Client: A tyrosine sits among isoleucines and lysines on the strands of my target, a polyketide cyclase from Tyzzerella sp. An114.

The target sequence is: MEKCMSSRICHIFNFNLKDVWNVITDIKSCDWRSDTLHIQITEGGKGFIEYYKNGNVNIFKILEKNKYRYYKLKIINKNFKGIWEGSFYPLKNNRTQIVFSKKIYVEKPIKRFLAKHLWNIRNLQIQYIKDVERRLMEMKCHE

My starting nanobody is: QVQLQESGGGLVQAGGSLRLSCAASGNNIGDGAVGWYRQAPGKEREFVAAIIWEEYINYADSVKGRFTISRDNAKNTVYLQMNSLKPEDTAVYYCASQGPRYWGQGTQVTVSS

The two are predicted to dock like this:
Amino acid sequence: MEKCMSSRICHIFNFNLKDVWNVITDIKSCDWRSDTLHIQITEGGKGFIEYYKNGNVNIFKILEKNKYRYYKLKIINKNFKGIWEGSFYPLKNNRTQIVFSKKIYVEKPIKRFLAKHLWNIRNLQIQYIKDVERRLMEMKCHE
Amino acid sequence: QVQLQESGGGLVQAGGSLRLSCAASGNNIGDGAVGWYRQAPGKEREFVAAIIWEEYINYADSVKGRFTISRDNAKNTVYLQMNSLKPEDTAVYYCASQGPRYWGQGTQVTVSS
């Protein structure tokens, strides 16, 4: 039986909603990602493949893309399947709140694997948020 | 470390067929991603097809329905069957493993009118 592991992170970017949305949903570039080697767009833009520097691969299918509000991806990996969701909320003073959720379904998990993998998921989400913030800072400096 | 060797390129008339092979050594390709890319003179290298693990196959729109990627894990080899070839398919075809991490030397495919 599959087990579901989830990780949810809430973060506030000191950047407007449009810019935050555009960085996060841009599948045409990955040079701002610390972990990503290459992104291959598939299915006429309805999907994409992320190749990571460590040799891992994730296949993504875009399930929902509600501009400036919500972005939902199916994740397919050799060892698991998952769902990534991002909700976007505008705040005062050109800030943006995001709520990111990642749910992973693993067929035959053991307790030690699940605990270690959950912490790795959260750390990867934190690093992703740092990459997004760095990209947003870079874009602002070039304006 | 992975070594990739392409073969099967050549000159063919439009409408013809070629079968490219990519033999890998050093690693088992059945557990990863192997793909074909191509580069025409004066153009950027572009994606053609990929087979990921044993179950996911993706094609560029320009070749879908004409090209078929397949794998023989016993021979550690990936194939690209190219049918209904067009002059615009003329390019150097590269095999790649683990995405664009490891590349073969390339094999020339030339499709004449």

Consultant: All structures and binding changes here are computed, and no measurement confirms them. Numbering runs sequentially along each chain. Mutations are always in the nanobody, and each round is compared with the template, the best design so far.

Client: Which way does binding move with W53L+N58A+P100L? In CDR2, Trp53 lies against target Val57, Ile59, Ile76, Asn77 and Lys78, and Asn58 against Thr42. In CDR3, Pro100 meets target Leu37, His38 and Tyr51.

Consultant: Upward, by prediction, making this the template. Leu53 keeps only target Lys78, Ala58 keeps Thr42, and Leu100 keeps His38 and Tyr51. The pose shifts: binder Tyr37 hydrogen-bonds to target Tyr51 and Ala33 reaches Val57, while Asp31 loses its salt bridge to Lys78. Smaller CDR2 side chains may allow better seating, but no mutation can be credited alone.

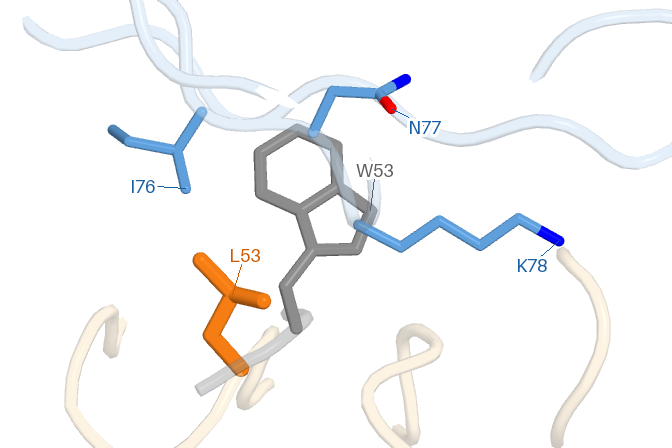
W53L near target Ile76, Asn77 and Lys78, with the old side chain gray, the new one orange and target residues blue. The close-ups each come from a single predicted structure, whose polar contacts are dashed; the description keeps to bonds found in a majority of the models.

Client: Is D31E+Y56V+L100V better, worse or the same? Asp31, in CDR1, grazes target Lys78. Tyr56, in CDR2, rests on target Ile76 and Lys81, hydrogen-bonding to the latter. Leu100 covers target His38 and Tyr51.

Consultant: Much worse, as predicted. No reliable pose emerges, so contacts cannot explain it.

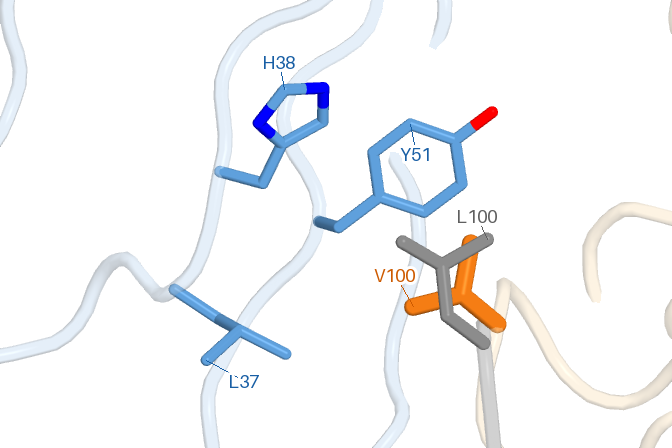
L100V beside target Leu37, His38 and Tyr51.

Client: Does Y56P+A58E+L100V improve the binder? These positions touch target Ile76 and Lys81, Thr42, and His38 and Tyr51, respectively.

Consultant: It appears not; predicted binding falls sharply, with no trustworthy pose. Proline could distort CDR2, or glutamate could repel target Glu43.

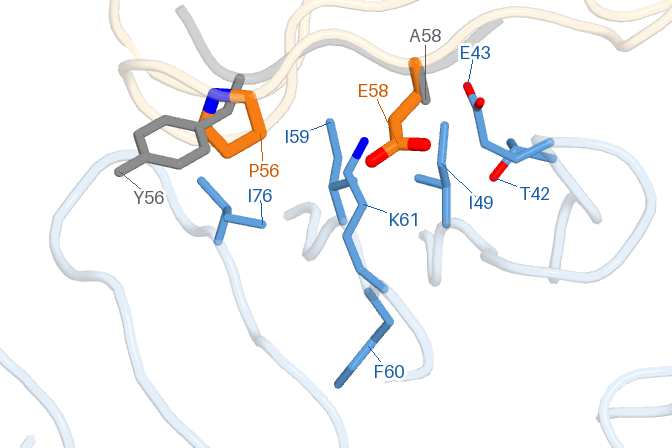
A58E and Y56P near target Thr42, Glu43, Ile59 and Ile76.

Client: How does I52F alter recognition? Ile52, in CDR2, now nestles against target Ile59, Ile76, Asn77 and Lys78.

Consultant: Predicted recognition worsens greatly, and placement becomes uncertain. Phenylalanine is also hydrophobic, so the likely problem is fitting a ring into space that suits isoleucine.

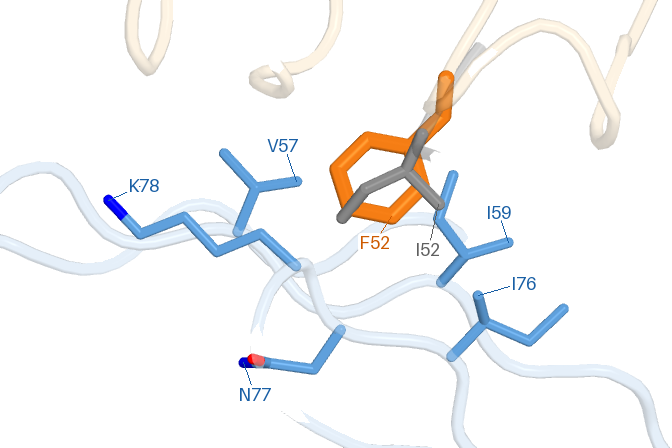
I52F among target Ile59, Ile76, Asn77 and Lys78.

Client: Where does binding go with A58T? Ala58 touches target Thr42.

Consultant: Essentially nowhere in the prediction, so Ala58 stays. Threonine hydrogen-bonds to target Thr42 and Glu43 and reaches Ile49 and Ile59. Stripping water from its hydroxyl may offset those gains.

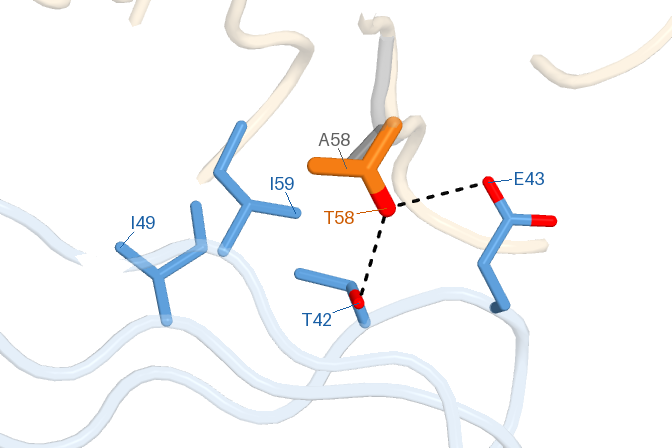
A58T beside target Thr42, Glu43, Ile49 and Ile59.

Client: How does G32P+Y56D compare? Gly32 skims target Lys78, and Tyr56 lies on Ile76 and Lys81.

Consultant: Far worse, computationally, without a dependable pose. Proline may constrain CDR1, or aspartate may sit poorly beside target Ile76.

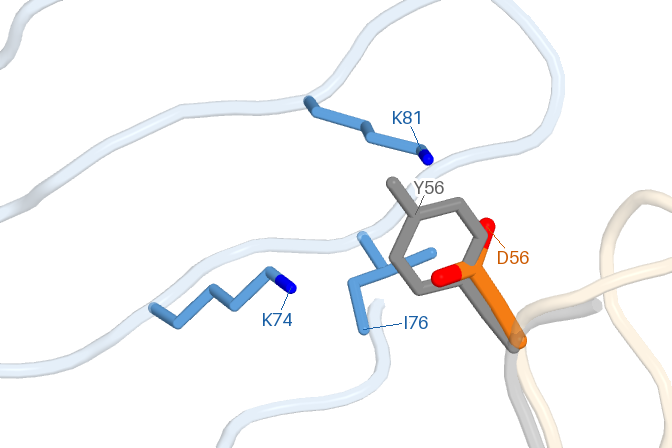
Y56D near target Lys74, Ile76 and Lys81.

Client: Is E55D+Y56E+L100I an improvement? Glu55 brushes target Lys81, Tyr56 contacts Ile76 and Lys81, and Leu100 contacts His38 and Tyr51.

Consultant: It appears not; modelled binding drops steeply and the pose is unresolved. Nearby target lysines seem no guarantee that another acid helps, though any of these mutations could be responsible.

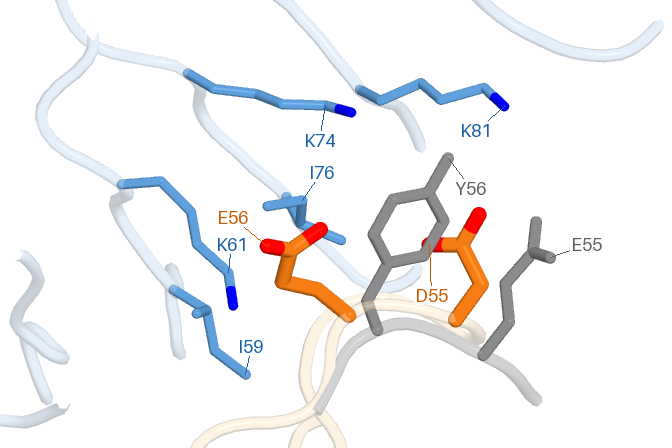
Y56E and E55D near target Lys74, Ile76 and Lys81.

Client: What does D31N+G99A do to recognition? Asp31 hardly reaches target Lys78, while Gly99, in CDR3, shares a backbone hydrogen bond with target Gly55.

Consultant: Predicted recognition improves, and both mutations enter the template. Asn31 remains marginal, Ala99 presses against target Tyr51 and Gly55, and Leu53 gains Ile76. The methyl group plausibly fills a small gap, but its effect is not isolated.

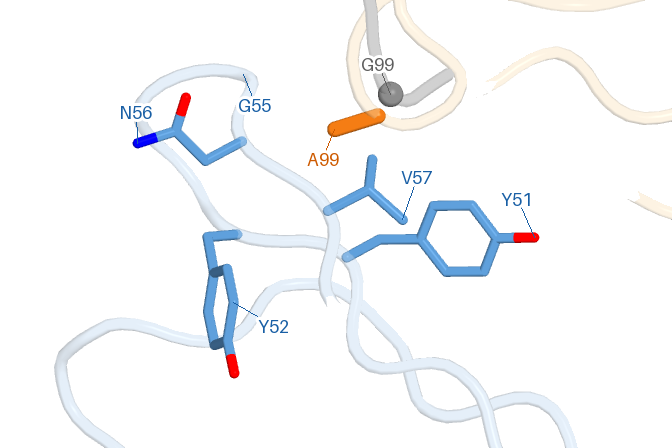
G99A beside target Tyr51, Gly55 and Val57.

Client: Which direction does A58V+Y59D take binding? Ala58 meets target Thr42, and Tyr59's backbone hydrogen-bonds to target Glu43.

Consultant: Steeply downward, by prediction, with no credible pose. Position 58 tolerates the similarly shaped threonine, so I suspect Asp59, which brings negative charge near target Glu43.

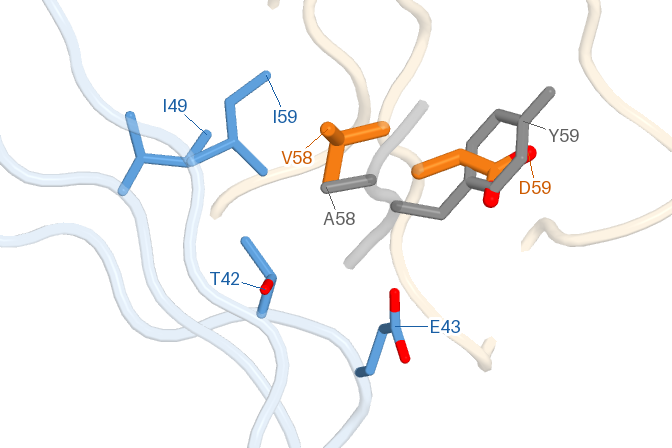
A58V and Y59D near target Thr42, Glu43, Ile49 and Ile59.

Client: Is I57T better, worse or the same? Ile57, in CDR2, makes only glancing contact with target Glu43.

Consultant: Better, in the prediction, and it joins the template. Thr57's backbone hydrogen-bonds to target Lys61. Threonine may suit an exposed position while preserving isoleucine's branched shape.

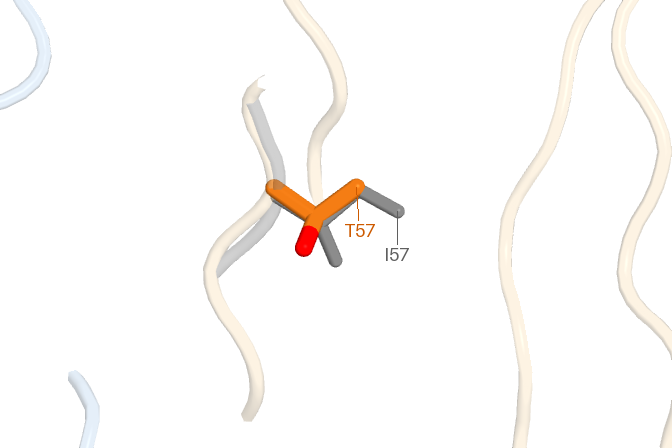
I57T, with no target residue close enough to be drawn.

Client: Does G32A+Y56G improve things? Gly32 is at the fringe of target Lys78, and Tyr56 holds Ile76 and Lys81.

Consultant: It appears not; predicted binding hardly changes, and the template stands. Ala32 stays peripheral and Gly56 only skims target Ile59 and Ile76. Neighbours may compensate: Asn31 meets target Lys78, Leu53 reaches Lys81, and Glu55 forms a salt bridge with Lys81.

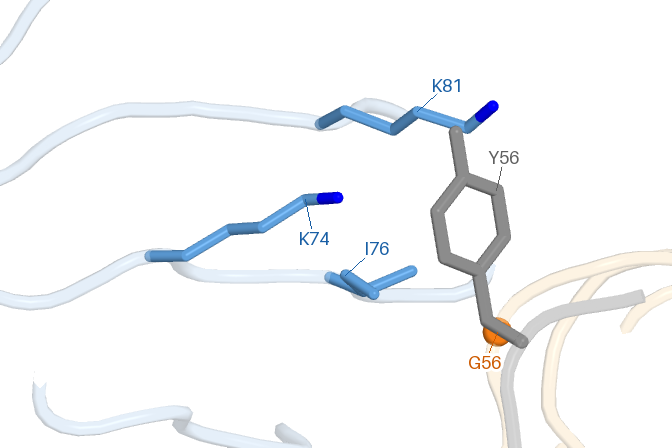
Y56G near target Lys74, Ile76 and Lys81.

Client: How does A33T+L100P affect recognition? Ala33, in CDR1, sits on target Val57, and Leu100 on His38 and Tyr51.

Consultant: Computed recognition deteriorates badly, leaving no convincing pose. Thr33 may be too large or polar beside target Val57, and restoring proline may not suit the shifted pose.

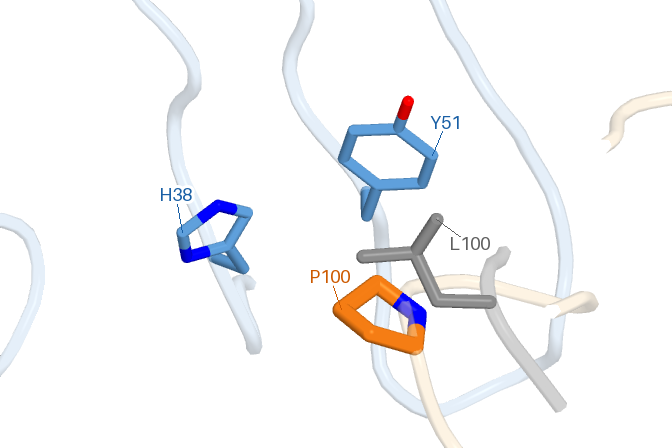
L100P beside target His38 and Tyr51.

Client: Where does I52D+Y56F+L100F move binding? Ile52 contacts target Ile59, Ile76, Asn77 and Lys78, Tyr56 meets Ile76 and Lys81, and Leu100 meets His38 and Tyr51.

Consultant: Far downward, by prediction, and the binder cannot be placed reliably. Burying aspartate against the target's isoleucines is one likely cost.

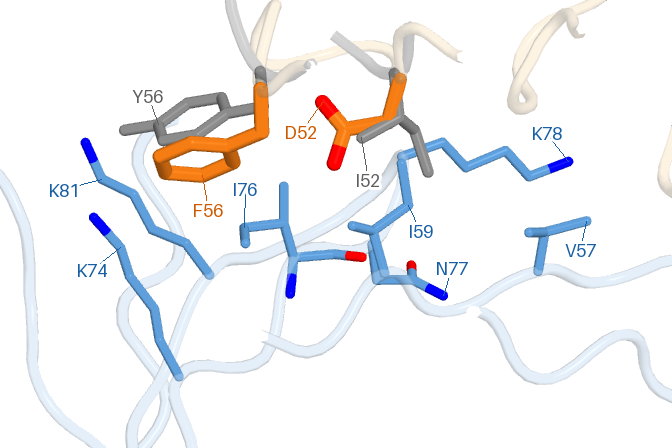
Y56F and I52D near target Ile59, Ile76, Lys78 and Lys81.

Client: How does I52D+Y56Q+A99Y compare? Ile52 and Tyr56 share target Ile76, while Ala99 touches Tyr51 and Gly55.

Consultant: Much worse in the prediction, with no settled pose. Besides the charge at position 52, tyrosine may crowd the space alanine fills.

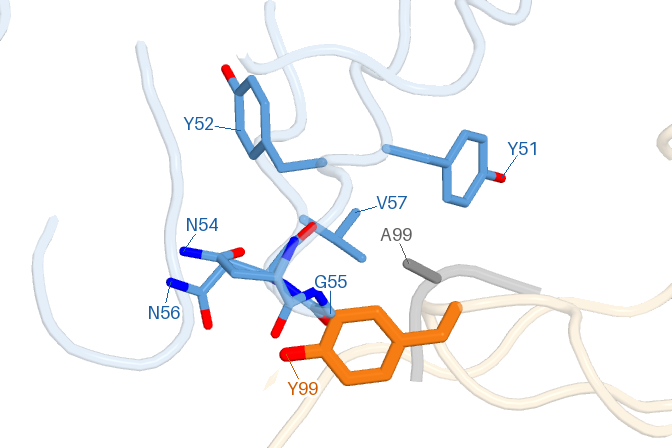
A99Y near target Tyr51, Gly55 and Val57.

Client: Does Y56S+A99Y improve the binder? Tyr56 leans on target Ile76 and Lys81, and Ala99 on Tyr51 and Gly55.

Consultant: It appears not; expected binding falls heavily and the pose is uncertain. Since position 56 can accept glycine, the bulk of Tyr99 is the likelier cause.

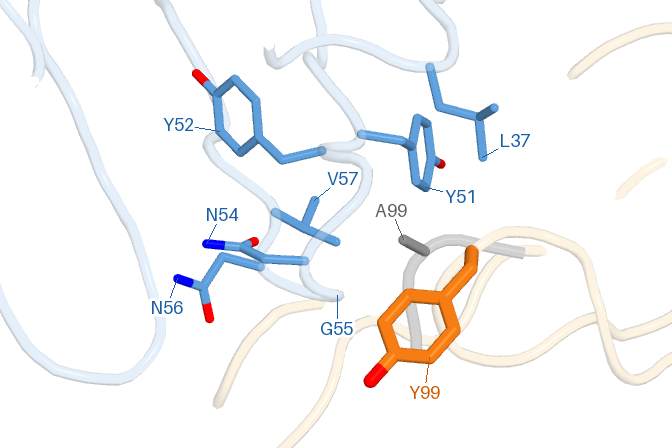
A99Y near target Leu37, Tyr51, Gly55 and Val57.

Client: How does Y56F alone alter recognition? Tyr56 has its ring on target Ile76 and Lys81 and a hydrogen bond to Lys81.

Consultant: Predicted recognition is about unchanged, so tyrosine stays. Phe56 keeps both contacts without the hydrogen bond, and Leu53 gains target Lys81. The hydroxyl seems dispensable.

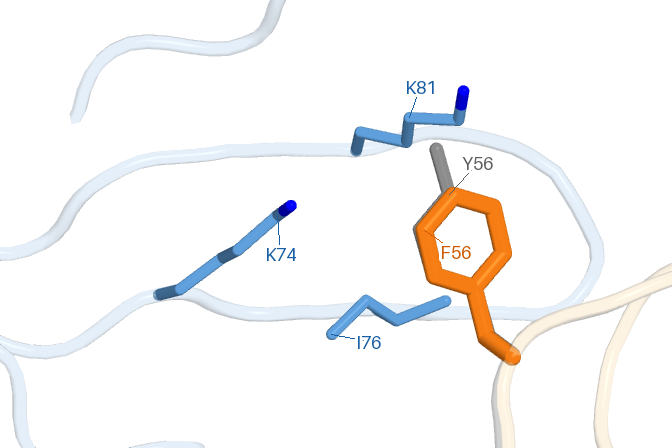
Y56F beside target Lys74, Ile76 and Lys81.

Client: Which way does binding go with A33S? Ala33 rests against target Val57.

Consultant: Sharply downward, as modelled. Ser33 still touches target Val57, but Leu53 loses Ile76. A hydroxyl against a hydrophobic surface may be costly, which also fits the threonine variant, though these small contact changes hardly explain so large a drop.

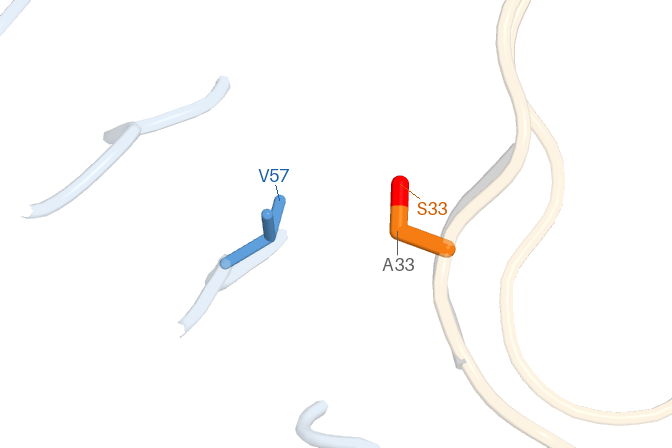
A33S beside target Val57.

Client: Is L53F+A58L+L100P better, worse or the same? Leu53 touches target Ile76 and Lys78, Ala58 touches Thr42, and Leu100 touches His38 and Tyr51.

Consultant: Far worse, by prediction, with no reliable pose. This largely reverses the first round, restoring CDR2 bulk and Pro100, and may undo that seating.

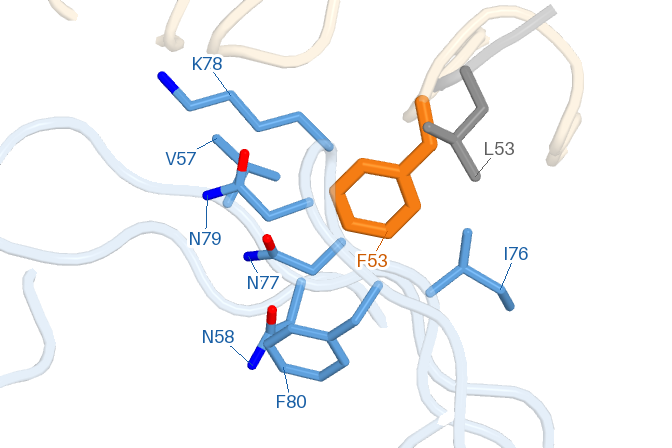
L53F near target Val57, Ile76, Asn77 and Lys78.

Client: Which design is best overall?

Consultant: The one carrying D31N+W53L+I57T+N58A+G99A+P100L. It has a confidently modelled interface and is predicted to bind far better than the start.

Its sequence is: QVQLQESGGGLVQAGGSLRLSCAASGNNIGNGAVGWYRQAPGKEREFVAAIILEEYTAYADSVKGRFTISRDNAKNTVYLQMNSLKPEDTAVYYCASQALRYWGQGTQVTVSS

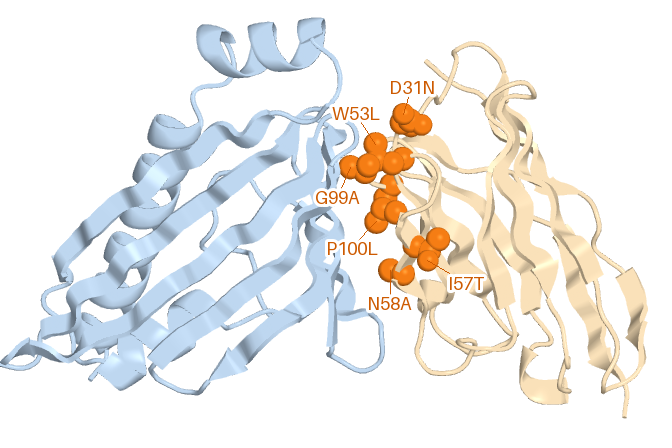
The final complex, with the target pale blue, the binder pale orange and side chains differing from the start as orange spheres.

Client: What does this target want from a binder?

Consultant: The predictions favor compact nonpolar side chains against its strands: Ala33 on target Val57, Ile52 on Ile59 and Ile76, and Leu53 on Ile76 and Lys78. Target Tyr51 is surrounded by the binder's Ala99, Leu100 and hydrogen-bonding Tyr37, although Ala99 and Leu100 are never tested singly.

Target Thr42 takes alanine or threonine at binder position 58, with framework Phe47 alongside. Polar contacts line this edge: the backbones of binder Thr57 and Tyr59 bond to target Lys61 and Glu43, respectively, and binder Lys64 pairs with Glu43. Position 56 accepts tyrosine, phenylalanine or, alongside Ala32, glycine.

The predictions argue most clearly against a hydroxyl at binder position 33 and a ring at 52. From combined mutations, and so less certainly, they also disfavor bulk at 99, replacing Leu100, and acids at 52, 56, 58 or 59.